A methionine on one of the target's helices lies at the heart of this site, in a hydrophobic patch that extends to a proline and a phenylalanine in a nearby loop and is bordered by acidic side chains. The target is a response regulatory domain-containing protein from Alphaproteobacteria, and the binder is a three-helix miniprotein of 68 residues.

Target sequence: MPLRILVVEDEMTIALMIEDMLIQLGHEVVELAMRLPRAEELARQAAFDLALLDVNLDGRKSFPVADILSARGIPFVFATGYGASGLENGYSHCPVVTKPFMMEDLKTVIDSLPLPRA

Starting binder: MSDDERAYNRAAQAFFVISFALKGNRSTEELFEIVYEILKKQFPEEAVEAYKNRLLARYRERKRLENQ

This is the structural model for those sequences.
């Protein structure tokens, strides 16, 4: 099922590779946010089905974005780097992929999400 | 999956791994060229080049939309 996805990632090169994986999985990246203020704005107002959130966004944690998505009932997946979990503030049980991940890892975690019914 | 698709996917995965390890204060084009030069020594050059060019095409499209 095609999903409309918000990607929050502060490195353009990584974001492009994630976007390519999502497109190959049959999804659409409708917005890309590289900084926290833009990500928060999109999380509050944009239309999409799920978000992929870098935990560390330009030196800041993305948990404020996750708070907004939770309040809207929009599912999300955290992406983390090597050797860092960084999942606190009540998010220790959220779905996670570790960068760099395989396309199959991304597919599996997305397929596991409780998505809104159309 | 064909042998060509398998080779492409392996190159794409390696590209992600190396790009993630080398990310920093480089432009998008500069990083992708560095990673391409590294990987063409270990992977079929055509597969690595095809993946690089696909990413750059997406990058240029996003820049075009940003300027509208």
């Amino acid at each position: 099922m095609p999903l409309r996805i918000l990607v929050v990632e502060d490195e353009m090169t990584i974001a492009l590779m994630i976007e390519d994986m999502l497109i190959q999985l049959g999804h659409e990246v409708v917005e890309l946010a590289m900084r926290l203020p833009r990500a928060e704005e999109l999380a509050r107002q944009a239309a999409f089905d799920l978000a992929l959130l870098d935990v560390n966004l330009d030196g800041r944690k993305s948990f404020p974005v996750a708070d907004i998505l939770s309040a809207r009932g929009i599912p999300f997946v955290f992406a983390t780097g090597y050797g860092a979990s960084g999942l606190e503030n009540g998010y220790s049980h959220c779905p996670v992929v570790t960068k760099p991940f395989m396309m199959e890892d991304l597919k599996t975690v997305i397929d596991s999400l409780p998505l809104p019914r159309a | 999956m064909s042998d060509d698709e398998r080779a492409y996917n392996r190159a794409a995965q390696a590209f992600f791994v190396i790009s993630f390890a080398l990310k920093g204060n480089r432009s998008t084009e500069e990083l992708f060229e560095i990673v391409y030069e590294i990987l063409k020594k270990q992977f079929p050059e055509e597969a690595v080049e095809a993946y690089k060019n696909r990413l750059l095409a997406r990058y240029r499209e996003r820049k075009r939309l940003e300027n509208q």

All structures and rankings here are computed predictions, not measurements. Each round makes mutations in the baseline, the best binder so far, and is compared with it.

Round 1 makes Q13I and F16M in helix 1. The binder's Q13 rests on target M102, while its F16 lies among target I14, M17, M21, P100 and F101. The variant ranks far worse and yields no reliable model of the complex. A flexible methionine may fill the ring's space poorly, though either mutation could be responsible.

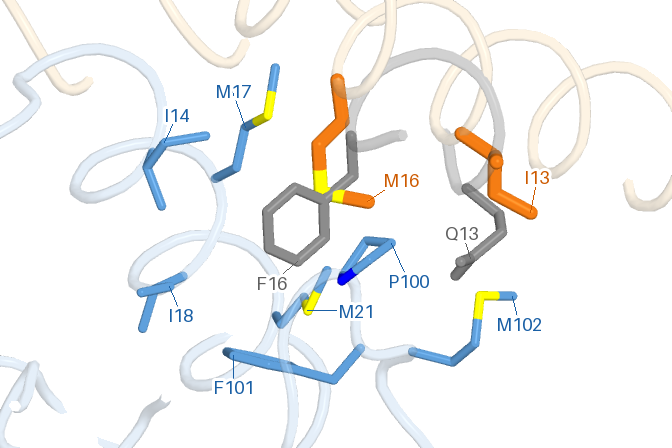
Q13I and F16M near target M17, P100 and M102, with old side chains gray, new ones orange and target residues blue. These views use one predicted model apiece and draw its polar contacts as dashes; some don't hold up in repeat predictions, and the text doesn't count them.

Round 2 tries F15K and F16R. The binder's F15 only grazes target M17, whereas its neighbor F16 spans the hydrophobic patch. This pair also ranks far worse, with no dependable placement on the target. Putting positive charges against a nonpolar surface probably costs them favorable contact with water.

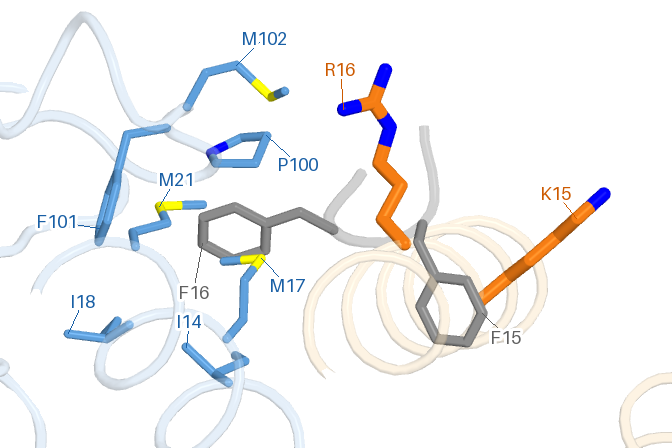
F15K and F16R beside target I14, M17, M21 and F101.

Round 3 combines G24S, at a loop glycine that brushes target E11, with R58W in helix 3, where the arginine lies against target L16 and forms a salt bridge with E19. The ranking is far worse. The new contacts are too uncertain to read, but tryptophan may be too bulky, or the loop may need glycine's flexibility.

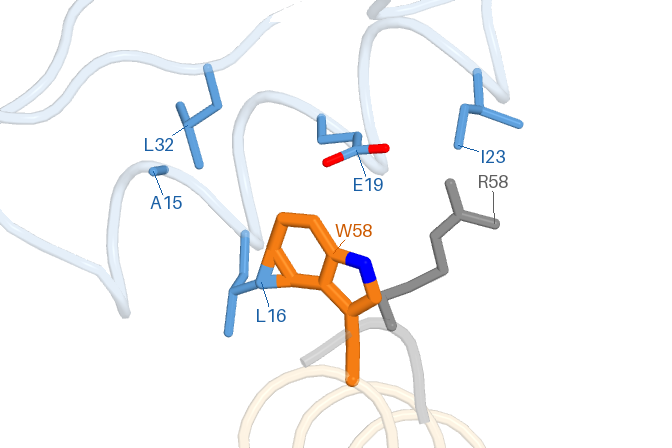
R58W with target L16, E19 and I23.

Round 4 alters helix 3 with R54L and Y59W. The arginine pairs with target D20, and the tyrosine covers target M12 and L16. Again the design ranks far worse and has no trustworthy bound structure. The missing charge and the larger ring are both plausible causes.

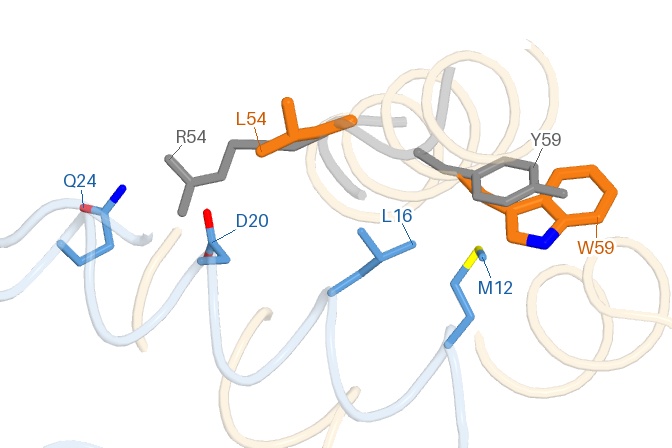
R54L and Y59W near target M12, L16 and D20.

In round 5, F16R replaces the ring in the hydrophobic patch and G24R replaces the glycine near target E11. The result ranks worse. The binder's R16 still meets target M17 and M21 and gains a salt bridge to D20, but it misses I14, P100 and F101, while binder R24 finds no lasting partner. The new ion pair apparently cannot repay the lost packing.

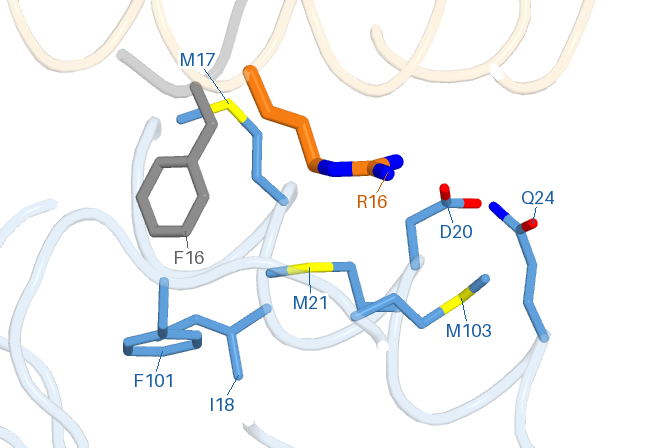
F16R among target M17, D20 and M21.

Round 6 introduces L31A in helix 2, where the leucine leans on target T13, and E45P at a helix 3 position with no regular target contact. The variant ranks about level with the baseline and is not kept. The alanine scarcely reaches T13, while binder F15 and R54 settle against target M17 and D20, respectively. The leucine's contact seems dispensable, or is offset by these gains.

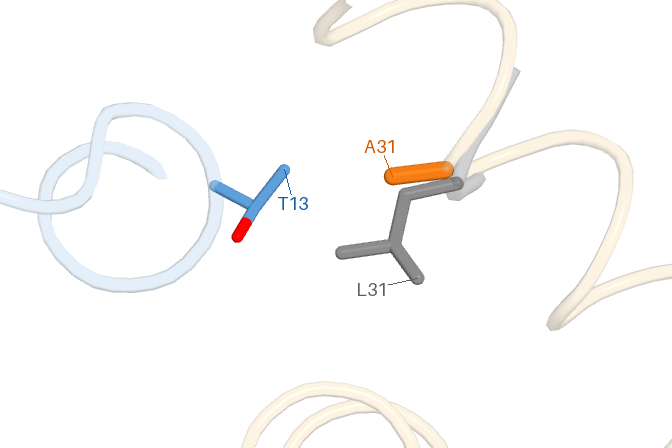
L31A next to target T13.

Round 7 applies F16V to the ring in the patch and R54E to the partner of target D20. It ranks worse. The binder shifts, its valine retains only target M17 and M21, and its glutamate makes no stable contact. Valine is probably too short to span the patch, and an acid is a poor match for D20.

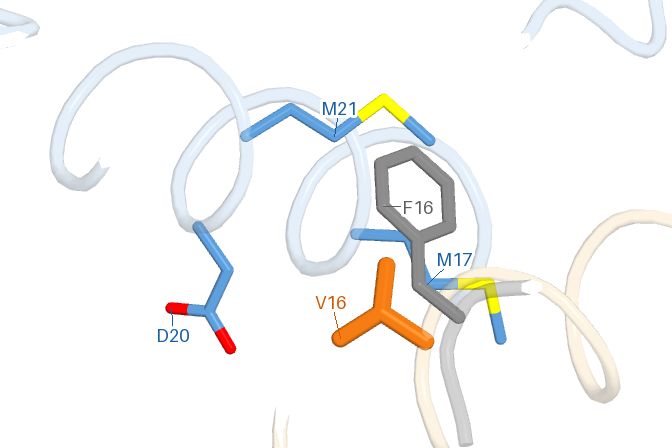
F16V near target M17, D20 and M21, with the old binder superimposed on the new pose.

Round 8 makes R26L, at a loop position that does not engage the target, and F32L in helix 2, where the ring contacts target T13 and L16. The design ranks far better, and both mutations enter the baseline. The binder's L32 keeps only the T13 contact, and its L26 stays unengaged. Elsewhere, binder T28 gains a hydrogen bond to target T13, and binder F15 closes on target M17. A smaller side chain at position 32 may let helix 2 seat more comfortably, although an indirect effect of R26L cannot be excluded.

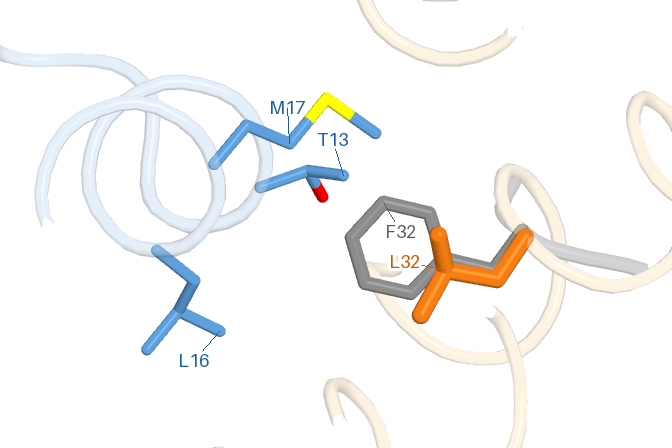
F32L beside target T13, L16 and M17.

Round 9 pairs K23R, whose loop lysine lies along target E11 and I14, with R58L, whose arginine bridges to target E19. This ranks better, and both mutations are carried forward. The binder's R23 keeps the E11 contact, its L58 rests against target D20, and its R62 adds a hydrogen bond to the backbone of target V29. Some packing by binder T28 and Y51 is lost. Because R62 also pairs with E19, the charge at position 58 may be redundant, though neither mutation is tested alone.

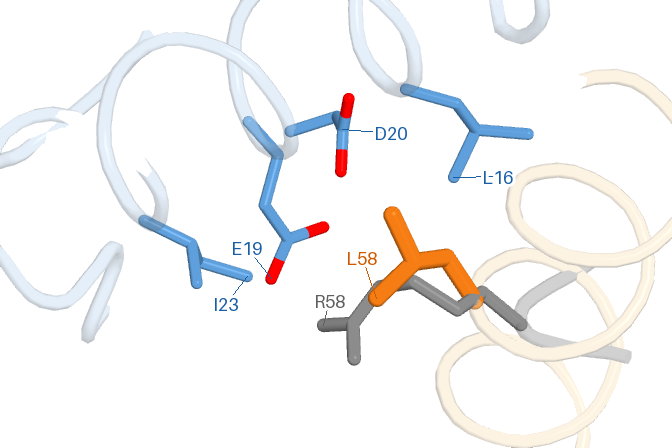
R58L with target L16, E19, D20 and I23.

Round 10 tests F16M and S19G in helix 1. In this baseline the phenylalanine reaches target K99 as well as its earlier partners, and the serine sits against target M17. The variant ranks far worse, and its position on the target is unresolved. Losing the ring probably weakens packing, and glycine may loosen the helix.

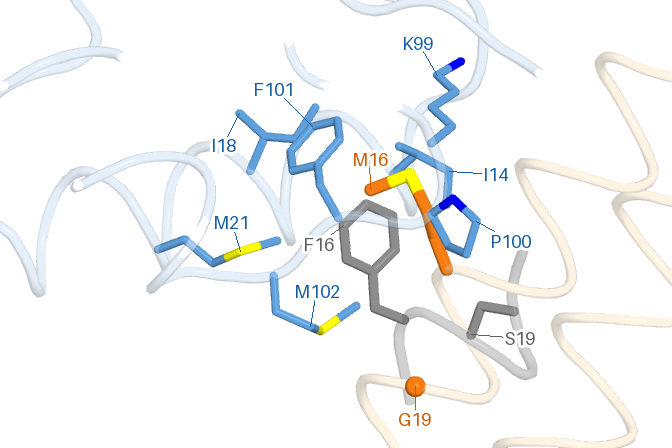
F16M and S19G near target I14, M21, K99 and P100.

Round 11 exchanges the same ring through F16M, now with E61K at a helix 3 position that has no consistent partner. Far worse is again the ranking. The lysine forms a salt bridge with target E19, but the methionine holds only target M17 and P100, and binder F20 leaves target K99 and P100. Since F16M fares badly with different companions, it is the likely cause.

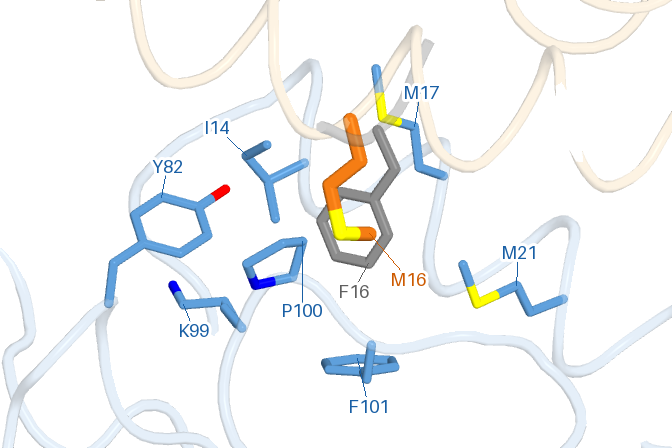
F16M among target I14, M17, M21 and P100.

Round 12 brings F15L, where the ring lies on target M17, and E66F, at an unengaged position near the end of helix 3. The pair ranks far worse. The leucine meets target T13 and M17, and the new phenylalanine reaches target M12, L32 and M34. However, binder S19, F20 and L32 lose their respective contacts with target M17, P100 and T13. Extra contact at the edge may come at the expense of the central fit.

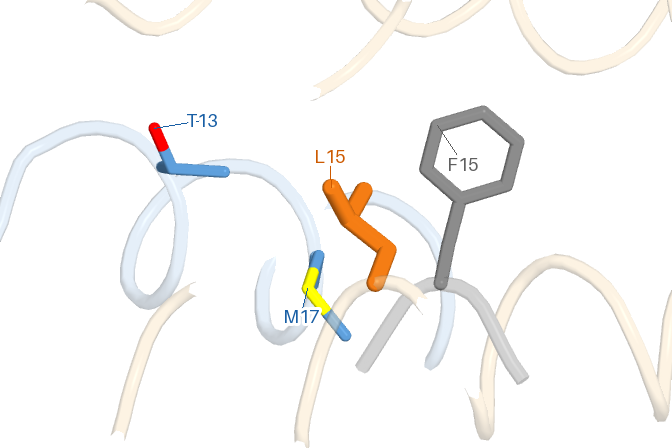
F15L beside target T13 and M17.

Round 13 places Y8L and S19P in helix 1, where the tyrosine skims target D20 and Q24 and the serine contacts target M17. It ranks far worse than the baseline. Neither new residue holds the target, and the binder moves, taking its Q13 off target M102, its F15 off M17 and its F16 off M21. Proline, which cannot donate a backbone hydrogen bond, probably distorts the helix.

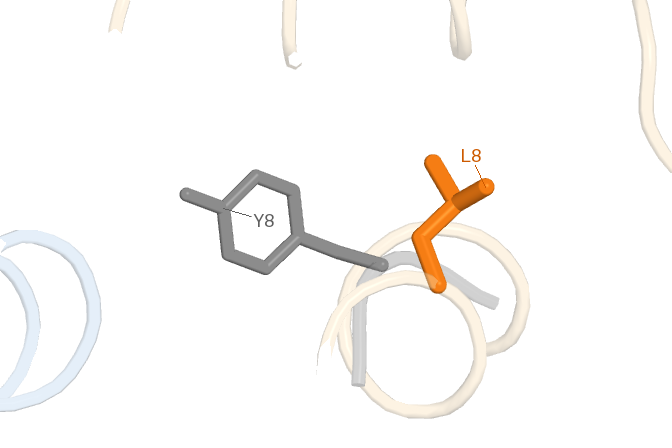
Y8L, with the old binder superimposed on the new pose and no target residue near enough to draw.

Round 14 substitutes F16Y in the hydrophobic patch and L31Y opposite target T13. This design ranks far worse. The tyrosines keep nearly all the old partners, so their contact lists explain little. Elsewhere, binder F20 leaves target I14, binder R23 leaves target E11, and the hydrogen bond from binder T28 disappears. A buried hydroxyl at position 16 or extra bulk at 31 could be disturbing the fit.

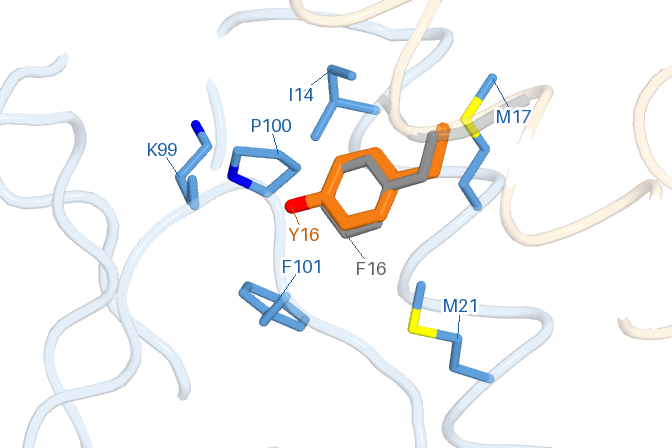
F16Y among target I14, M17, M21, P100 and F101.

Round 15 joins Q13I, at the glutamine resting on target M102, with E66F at the unengaged end of helix 3. The combination ranks far worse. The isoleucine only brushes M102, while the phenylalanine finds target M12. These modest changes do not explain so large a drop, although each mutation has appeared in another poorly ranked pair.

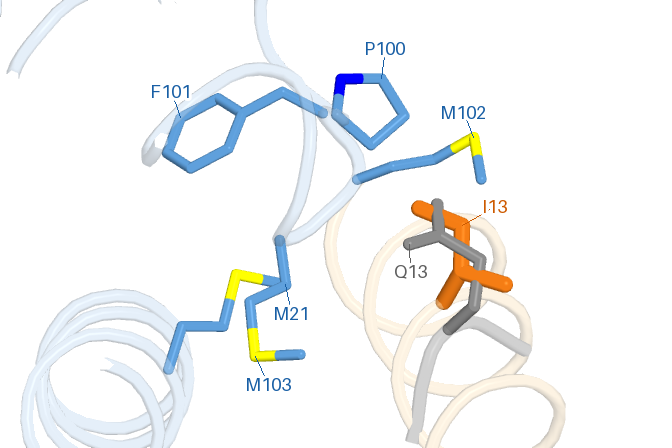
Q13I near target P100, F101 and M102.

Round 16 makes S19G opposite target M17, along with F20E, whose helix 1 ring covers target I14, K99 and P100. The variant ranks worse. The glycine just grazes I14. The glutamate keeps I14 and forms a salt bridge with K99, but it loses P100 and approaches the like charge of target E9. Binder R23 pairs with target E9 and D10 while nearing the positive K99. This mixture of attraction and repulsion seems a poor substitute for aromatic packing, though the glycine may contribute.

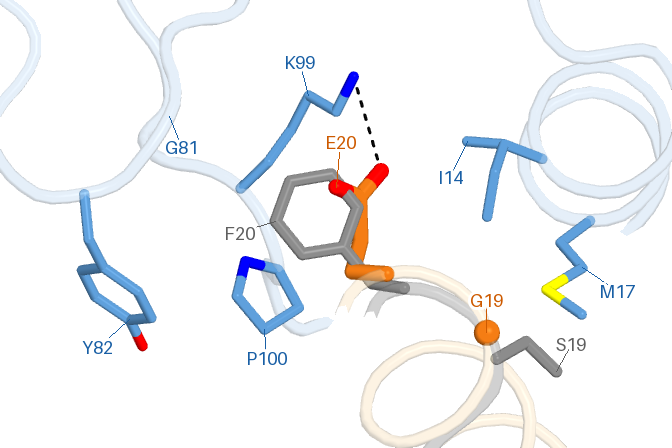
S19G and F20E near target I14, M17, K99 and P100.

The best design overall comes from round 9. It carries K23R, R26L, F32L and R58L, ranks far better than the starting binder, and has a confidently predicted interface.

Final binder: MSDDERAYNRAAQAFFVISFALRGNLSTEELLEIVYEILKKQFPEEAVEAYKNRLLALYRERKRLENQ

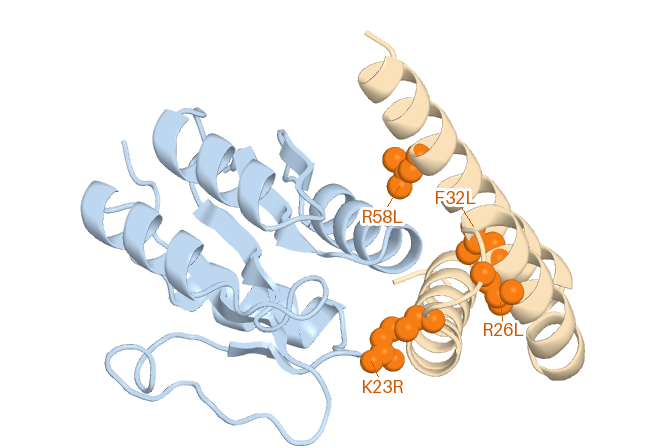
The final complex, with the target pale blue, the binder pale orange and the side chains changed from the start as orange spheres.

For this target, the predictions favor an unbroken helix 1 that presents phenylalanines to the hydrophobic patch. The evidence is strongest for binder F16, which spans from target I14, M17 and M21 to the P100 loop: every variant with methionine, arginine, valine or tyrosine there ranks lower, although each has a second mutation. Binder F15 and F20 flank it, supported by Q13, V17 and S19.

Around that center, the favored design sets leucine at binder position 32 and a hydrogen-bonding T28 against target T13, while position 31 tolerates alanine. On helix 3, binder L55 and Y59 cover target L16, binder R54 and R62 pair with target D20 and E19, and position 58 accepts leucine. The predictions argue against charges in place of the helix 1 rings, glycine or proline at position 19, and added aromatic bulk at positions 31, 58, 59 or 66.